Residue replacements in a minibinder against a DUF6922 protein

The target was a DUF6922 domain-containing protein from Chloroflexota.

Target sequence: MSSMASSENTTTIEHPSSTNKLPSYTHRFFWDVDPMQLEIDEHYRYVVERLLEYGDLPAVRWLLAFFSPQDIIPVLQTSRRLSPFSANYWALFFDVNKENILCLSTPSLREPKPIWPY

Starting binder: MSSIEEILERIEKIMEKAYKQLMKLLKQKEKGDDEETERIQEKLKEAKKELRKALKELEELKKKEKNN

Predicted structure:
């Protein structure tokens, strides 16, 4: 099952979540690489980060099916590339304290701007 | 029908509502309408509760399918 380590061989092929390739409907969000060549397990943070910032609902639906909150939340918390809007949205979505999100808690990024009243 | 698919559809609807409310909130800062801001914040609070429940159910069902 885990394609990252010594992979299993043949008989577990019926599950979409076992694929290490991005679904075609997400490819348009990866304009700086060849998404057909991208292996999810090798570029996990990049995939999650990109879809949190730019993904549409079908892409996010796939993200939630494929990854767990345990996989996604650390990326949300440690990303330096998410916009303030996206970081706030996903903090609400996953109920993550904004103090624990680097993009929202970093002093140079958190200068006193009244962007979010919540 | 798959329960996971039903939960994902539910999450999708809640996400759309939350996104719309967040966009309204950004516009309300320009207008300064405190009553509408409070209404938006209450809707976001409710969406947050619904998301937590749906995400918990999703993860439980994903776990159950893996064990089967």
């Amino acid at each position: 099952m885990s394609s990252m380590a010594s992979s299993e061989n043949t008989t577990t092929i019926e599950h979409p979540s076992s694929t290490n390739k991005l679904p075609s409907y997400t490819h348009r969000f990866f304009w700086d690489v060849d998404p057909m060549q991208l292996e999810i397990d090798e570029h996990y943070r990049y995939v999650v980060e990109r879809l949190l910032e730019y993904g549409d609902l079908p892409a996010v639906r796939w993200l939630l099916a494929f990854f767990s909150p345990q996989d996604i939340i650390p990326v949300l918390q440690t990303s330096r590339r998410l916009s303030p809007f996206s970081a706030n949205y996903w903090a609400l979505f996953f109920d993550v304290n904004k103090e624990n999100i680097l993009c929202l808690s970093t002093p140079s990024l958190r200068e006193p701007k009244p962007i979010w009243p919540y | 029908m798959s329960s996971i698919e039903e939960i994902l559809e539910r999450i999708e609807k809640i996400m759309e509502k939350a996104y719309k409310q967040l966009m309204k909130l950004l516009k309300q800062k320009e207008k300064g309408d405190d009553e509408e801001t409070e209404r938006i914040q209450e809707k976001l609070k409710e969406a947050k509760k619904e998301l937590r429940k749906a995400l918990k159910e999703l993860e439980e069902l994903k776990k159950k399918e893996k064990n089967n």

All structures and effects here came from comparing computed models, and none was measured.

The first mutant changed binder leucine 58 to serine, in helix 2, where the leucine touched target Leu64. Basically, this pushed predicted binding far downward. No reliable complex emerged, perhaps because small, polar serine supported neither that hydrophobic contact nor the helix.

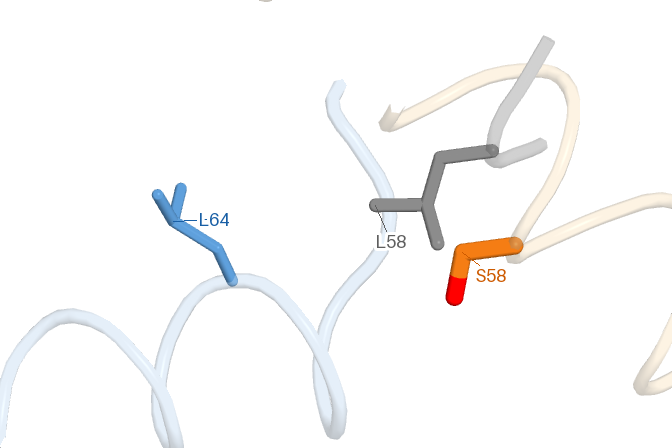
Leucine 58 to serine beside target Leu64, with the old side chain gray, the new one orange and target residues blue. Here and below, any dashes link polar atoms that lie close in one sampled model; some don't hold up in repeat predictions, and the text doesn't count them.

Also in helix 2, leucine 51, which rested on target Phe93, went to phenylalanine. The prediction flagged a large affinity gain. The ring kept Phe93 and reached target Leu64, probably filling hydrophobic space that leucine left open. This became the parent sequence.

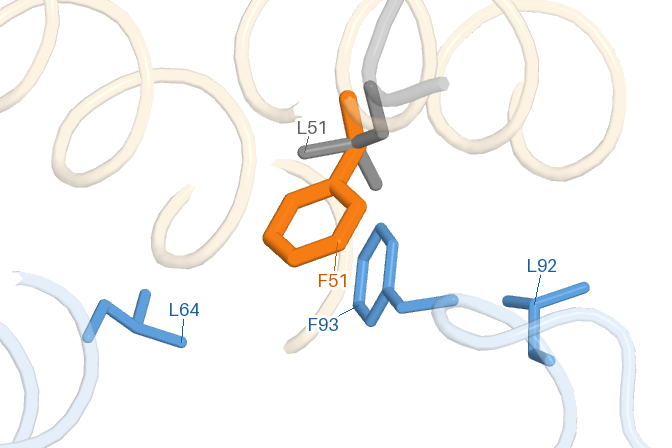
Leucine 51 to phenylalanine, with target Leu64, Leu92 and Phe93.

Next came leucine 8 to tyrosine and leucine 22 to histidine, both in helix 1. Leu8 had touched target Arg61 and Ala65, and Leu22 target Phe85, Tyr89 and Trp116. Engineered into the parent sequence, the pair greatly loosened modelled binding. The binder found no dependable placement; crowding at 8 or polarity at 22 could have been responsible.

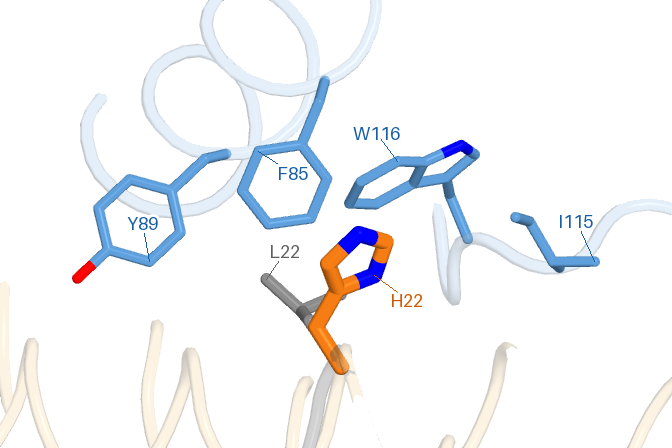
Leucine 22 to histidine, overlaid on the parent pose, with target Phe85, Tyr89, Ile115 and Trp116.

Another helix 1 mutant combined glutamate 12 to arginine with alanine 18 to serine. Glu12 had formed a salt bridge with target Arg61, and Ala18 touched target Phe93. It was predicted to associate far less readily than the parent. Its pose was uncertain, and repulsion between the arginines was a plausible but unisolated cause.

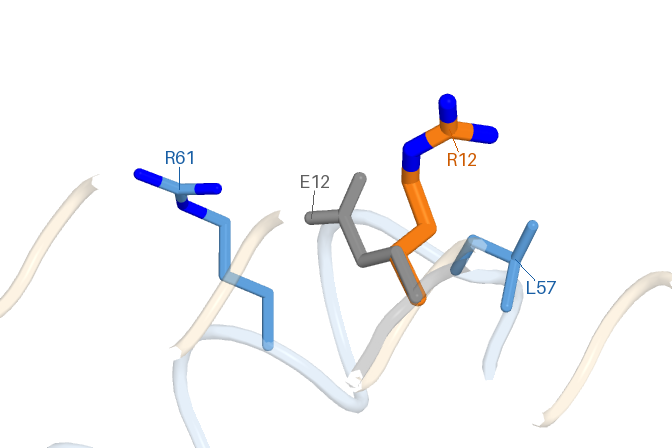
Glutamate 12 to arginine, overlaid on the parent pose, with target Leu57 and Arg61.

Glutamate 16, lying against target Leu57 from helix 1, was changed to arginine. This moved predicted binding downward. Arginine still touched Leu57, so the contacts did not explain the drop.

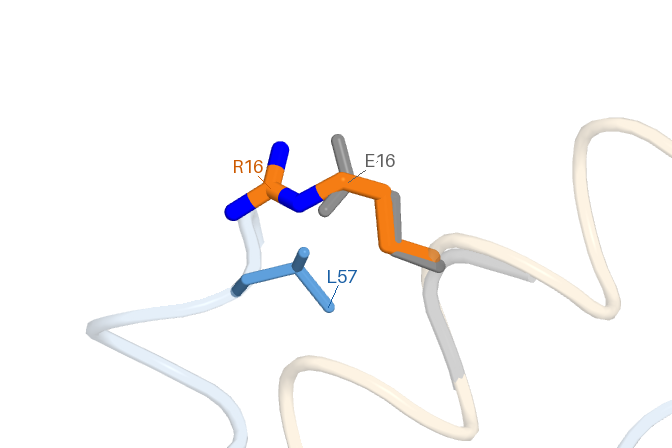
Glutamate 16 to arginine, with target Leu57.

Leucine 22 to isoleucine was paired with leucine 58 to glycine. These leucines had met the target's aromatic cluster (Phe85, Tyr89, Trp116) and its Leu64, respectively. The model signalled a large affinity loss. No trustworthy pose remained. Helix-weakening glycine was suspect, given the serine result at 58, but isoleucine was never tested alone.

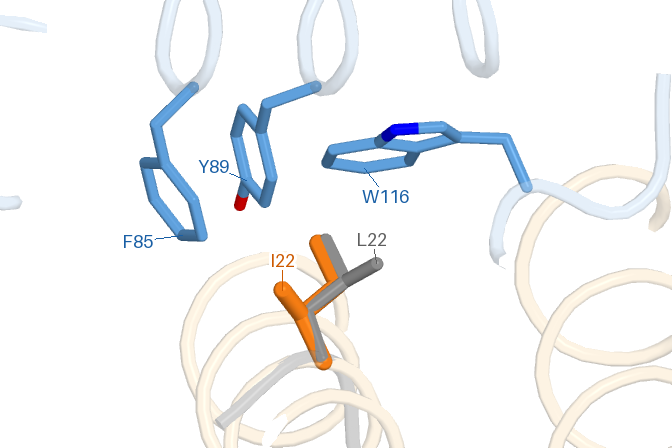
Leucine 22 to isoleucine, overlaid on the parent pose, with target Phe85, Tyr89 and Trp116.

Glutamate 12 to histidine came with leucine 55 to lysine, replacing the partner of target Arg61 and a helix 2 residue touching target Pro69 and Phe94. Together they weakened computed binding severely. The complex could not be placed with confidence, possibly from losing the salt bridge, putting a charge on a hydrophobic patch, or both.

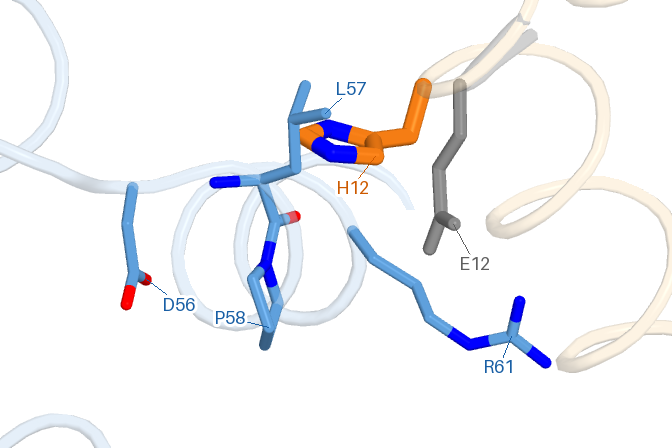
Glutamate 12 to histidine, overlaid on the parent pose, with target Asp56, Leu57, Pro58 and Arg61.

The next mutant took methionine 15 to leucine and leucine 55 to methionine. From helix 1, Met15 had touched target Val60, Tyr89 and Trp90 and hydrogen-bonded to Tyr89 through backbone; Leu55 met target Pro69 and Phe94. This version was expected to associate more readily. Leu15 traded Val60 for Phe93, Met55 traded Phe94 for Leu64, and binder Phe51 shifted from Leu64 to Phe94. The hydrophobic side chains apparently fitted better as a group, and both replacements entered the parent sequence.

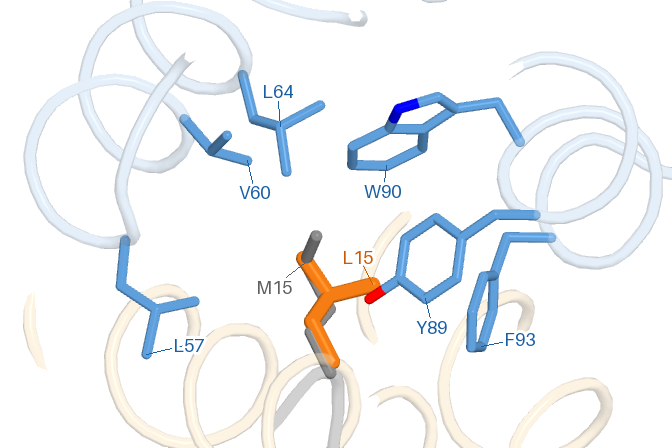
Methionine 15 to leucine, with target Leu57, Val60, Leu64, Tyr89, Trp90 and Phe93.

Alanine 18 to serine, beside target Phe93, was then tried alone. Predicted binding went essentially nowhere, and the parent stayed. Serine kept the contact, suggesting that arginine at 12 had driven the earlier paired loss, although the parent had since changed.

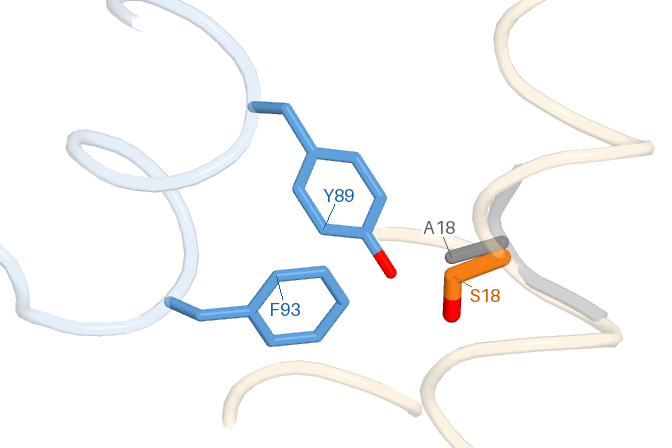
Alanine 18 to serine, with target Tyr89 and Phe93.

Tyrosine 19 to glutamate, in helix 1, accompanied lysine 48 to alanine, in helix 2. Tyr19 had touched target Phe85 and Tyr89, while Lys48 touched target Leu92 and formed a salt bridge with Asp95. The models indicated an affinity gain. Glu19 met target Leu57, and Ala48 met Leu92 and Phe93. Binder Phe51 added Leu64 and Trp90, and binder Arg52 hydrogen-bonded to the Leu92 backbone. Trimming bulk may have let the helices settle closer, though neither replacement could be credited alone. Both were carried forward.

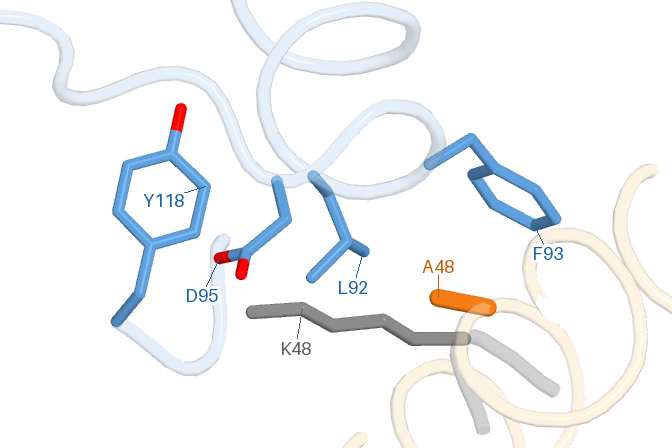
Lysine 48 to alanine, with target Leu92, Phe93, Asp95 and Tyr118.

Binder Phe51 now touched target Leu64, Trp90, Phe93 and Phe94, and the next replacement was phenylalanine 51 to leucine. Built into the parent sequence, it sharply loosened predicted binding. Leucine retained only Phe93, supporting the idea that this pocket needed a larger side chain.

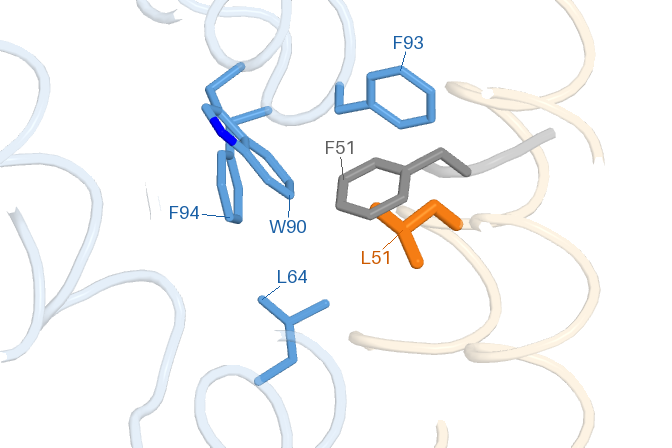
Phenylalanine 51 to leucine, with target Leu64, Trp90, Phe93 and Phe94.

Glutamate 5 to serine was combined with glutamate 42 to arginine. Glu5, early in helix 1, had a salt bridge to target Arg61; Glu42, in helix 2, had no lasting target contact. The mutant was predicted to associate about as readily as the parent, which was retained. Ser5 hydrogen-bonded to Arg61, perhaps compensating, and Arg42 likewise made no steady contact.

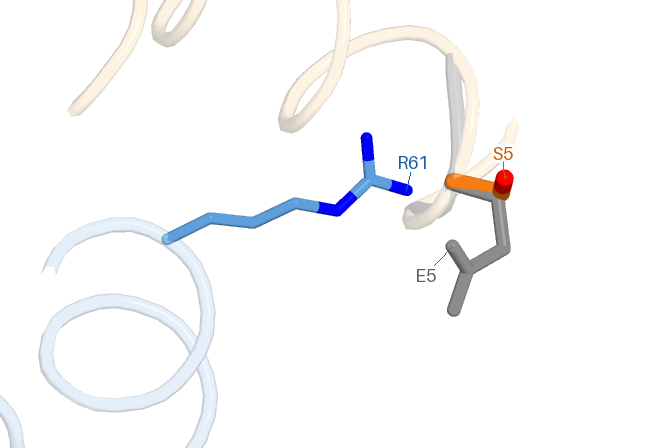
Glutamate 5 to serine, with target Arg61.

Glutamine 41 to isoleucine came with phenylalanine 51 to glutamine. Gln41, in helix 2, had touched Pro117 and hydrogen-bonded to the backbone of Pro114 and Ile115 in a target loop, while Phe51 filled the hydrophobic pocket. Basically, computed binding fell a long way. Ile41 touched Trp116 and Pro117 without those bonds, and Gln51 kept only Phe93. Losing the ring could have sufficed, judging by the leucine mutant.

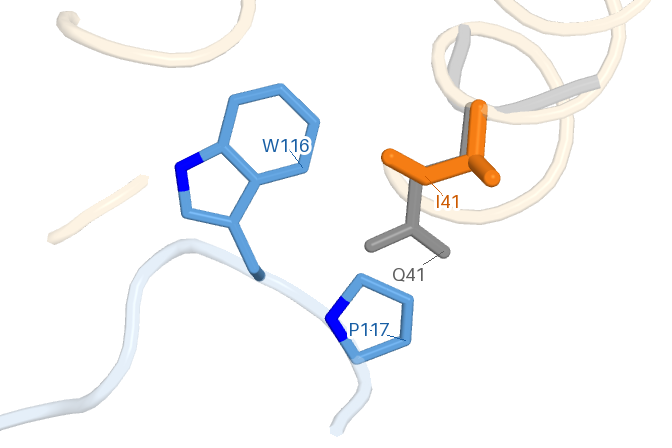
Glutamine 41 to isoleucine, with the parent overlaid on the new pose, near target Trp116 and Pro117.

In helix 1, glutamate 9 to aspartate joined glutamate 12 to asparagine. Glu9 had only grazed target Arg61, whereas Glu12 formed a salt bridge with it and touched target Leu57. The prediction suggested no real affinity change, so the parent stood. Asp9 took up a salt bridge to Arg61 and Asn12 hydrogen-bonded to the Leu57 backbone, so the acid's role seemed transferable.

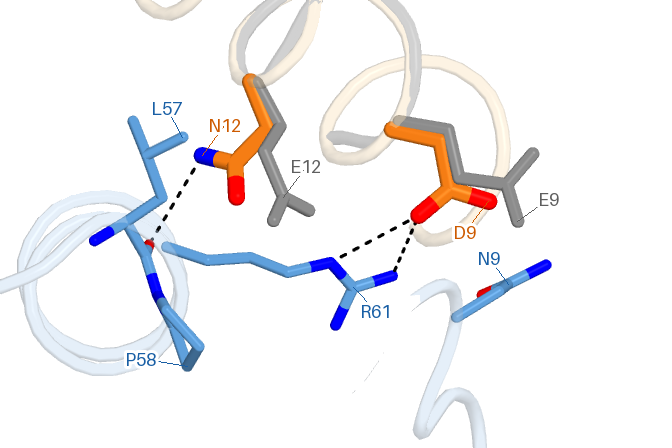
Glutamate 12 to asparagine and glutamate 9 to aspartate, with the parent overlaid on the new pose, near target Leu57, Pro58 and Arg61.

Glutamate 12 to lysine and alanine 18 to asparagine again replaced residues facing target Arg61 and Phe93, respectively. Introduced together, they loosened modelled binding. Lys12 touched Leu57 and Arg61 without a salt bridge, and Asn18 kept Phe93. Charge repulsion fitted the arginine result, though asparagine may have contributed.

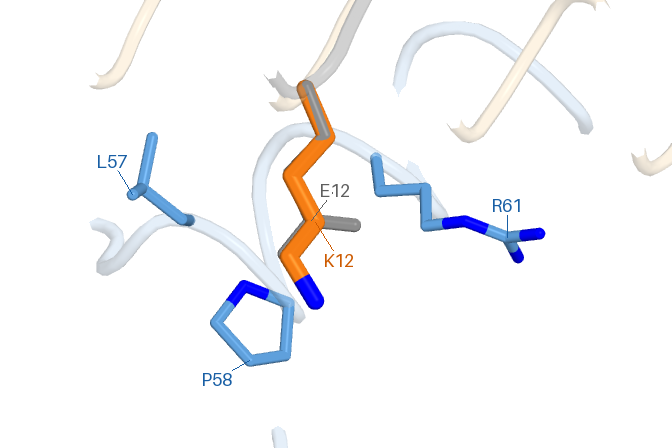
Glutamate 12 to lysine, with target Leu57, Pro58 and Arg61.

Alanine 18 to serine, still next to target Phe93, was tried on the current parent. The mutant was expected to associate about equally well and was not kept. Serine touched both Tyr89 and Phe93, suggesting room for a small hydroxyl group.

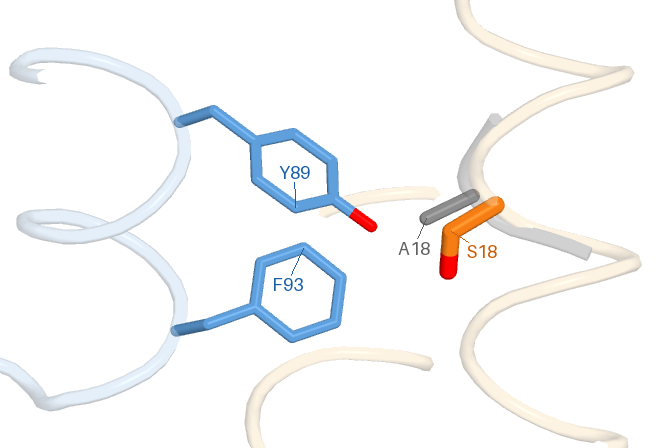
Alanine 18 to serine, with target Tyr89 and Phe93.

The best design, predicted to bind far better than the start and with a confident interface, carried leucine 51 to phenylalanine, methionine 15 to leucine, leucine 55 to methionine, tyrosine 19 to glutamate and lysine 48 to alanine.

Final binder: MSSIEEILERIEKILEKAEKQLMKLLKQKEKGDDEETERIQEKLKEAAKEFRKAMKELEELKKKEKNN

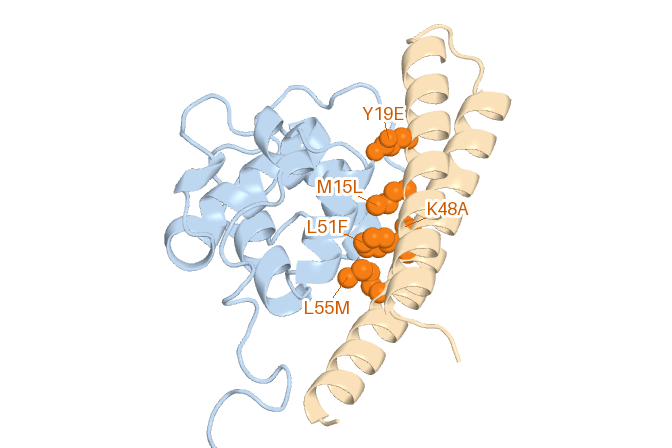
The final complex, with the target pale blue, the binder pale orange and the changed side chains as orange spheres.

Above all, the predictions favored phenylalanine at binder position 51, against target Leu64, Trp90, Phe93 and Phe94. Around it they favored Leu15 with Met55, Ala48 with Glu19, and alanine or serine at 18. Leucine was best left at 58, even though its direct target contact had disappeared, and more tentatively at 8 and at 22, which faced the target's aromatic cluster. Target Arg61 appeared to want a nearby acid, supplied from binder position 12 or 9. The models argued against a smaller side chain at 51, serine at 58 and arginine at 16 and, on paired replacements only, against positive charge at 12 or 55.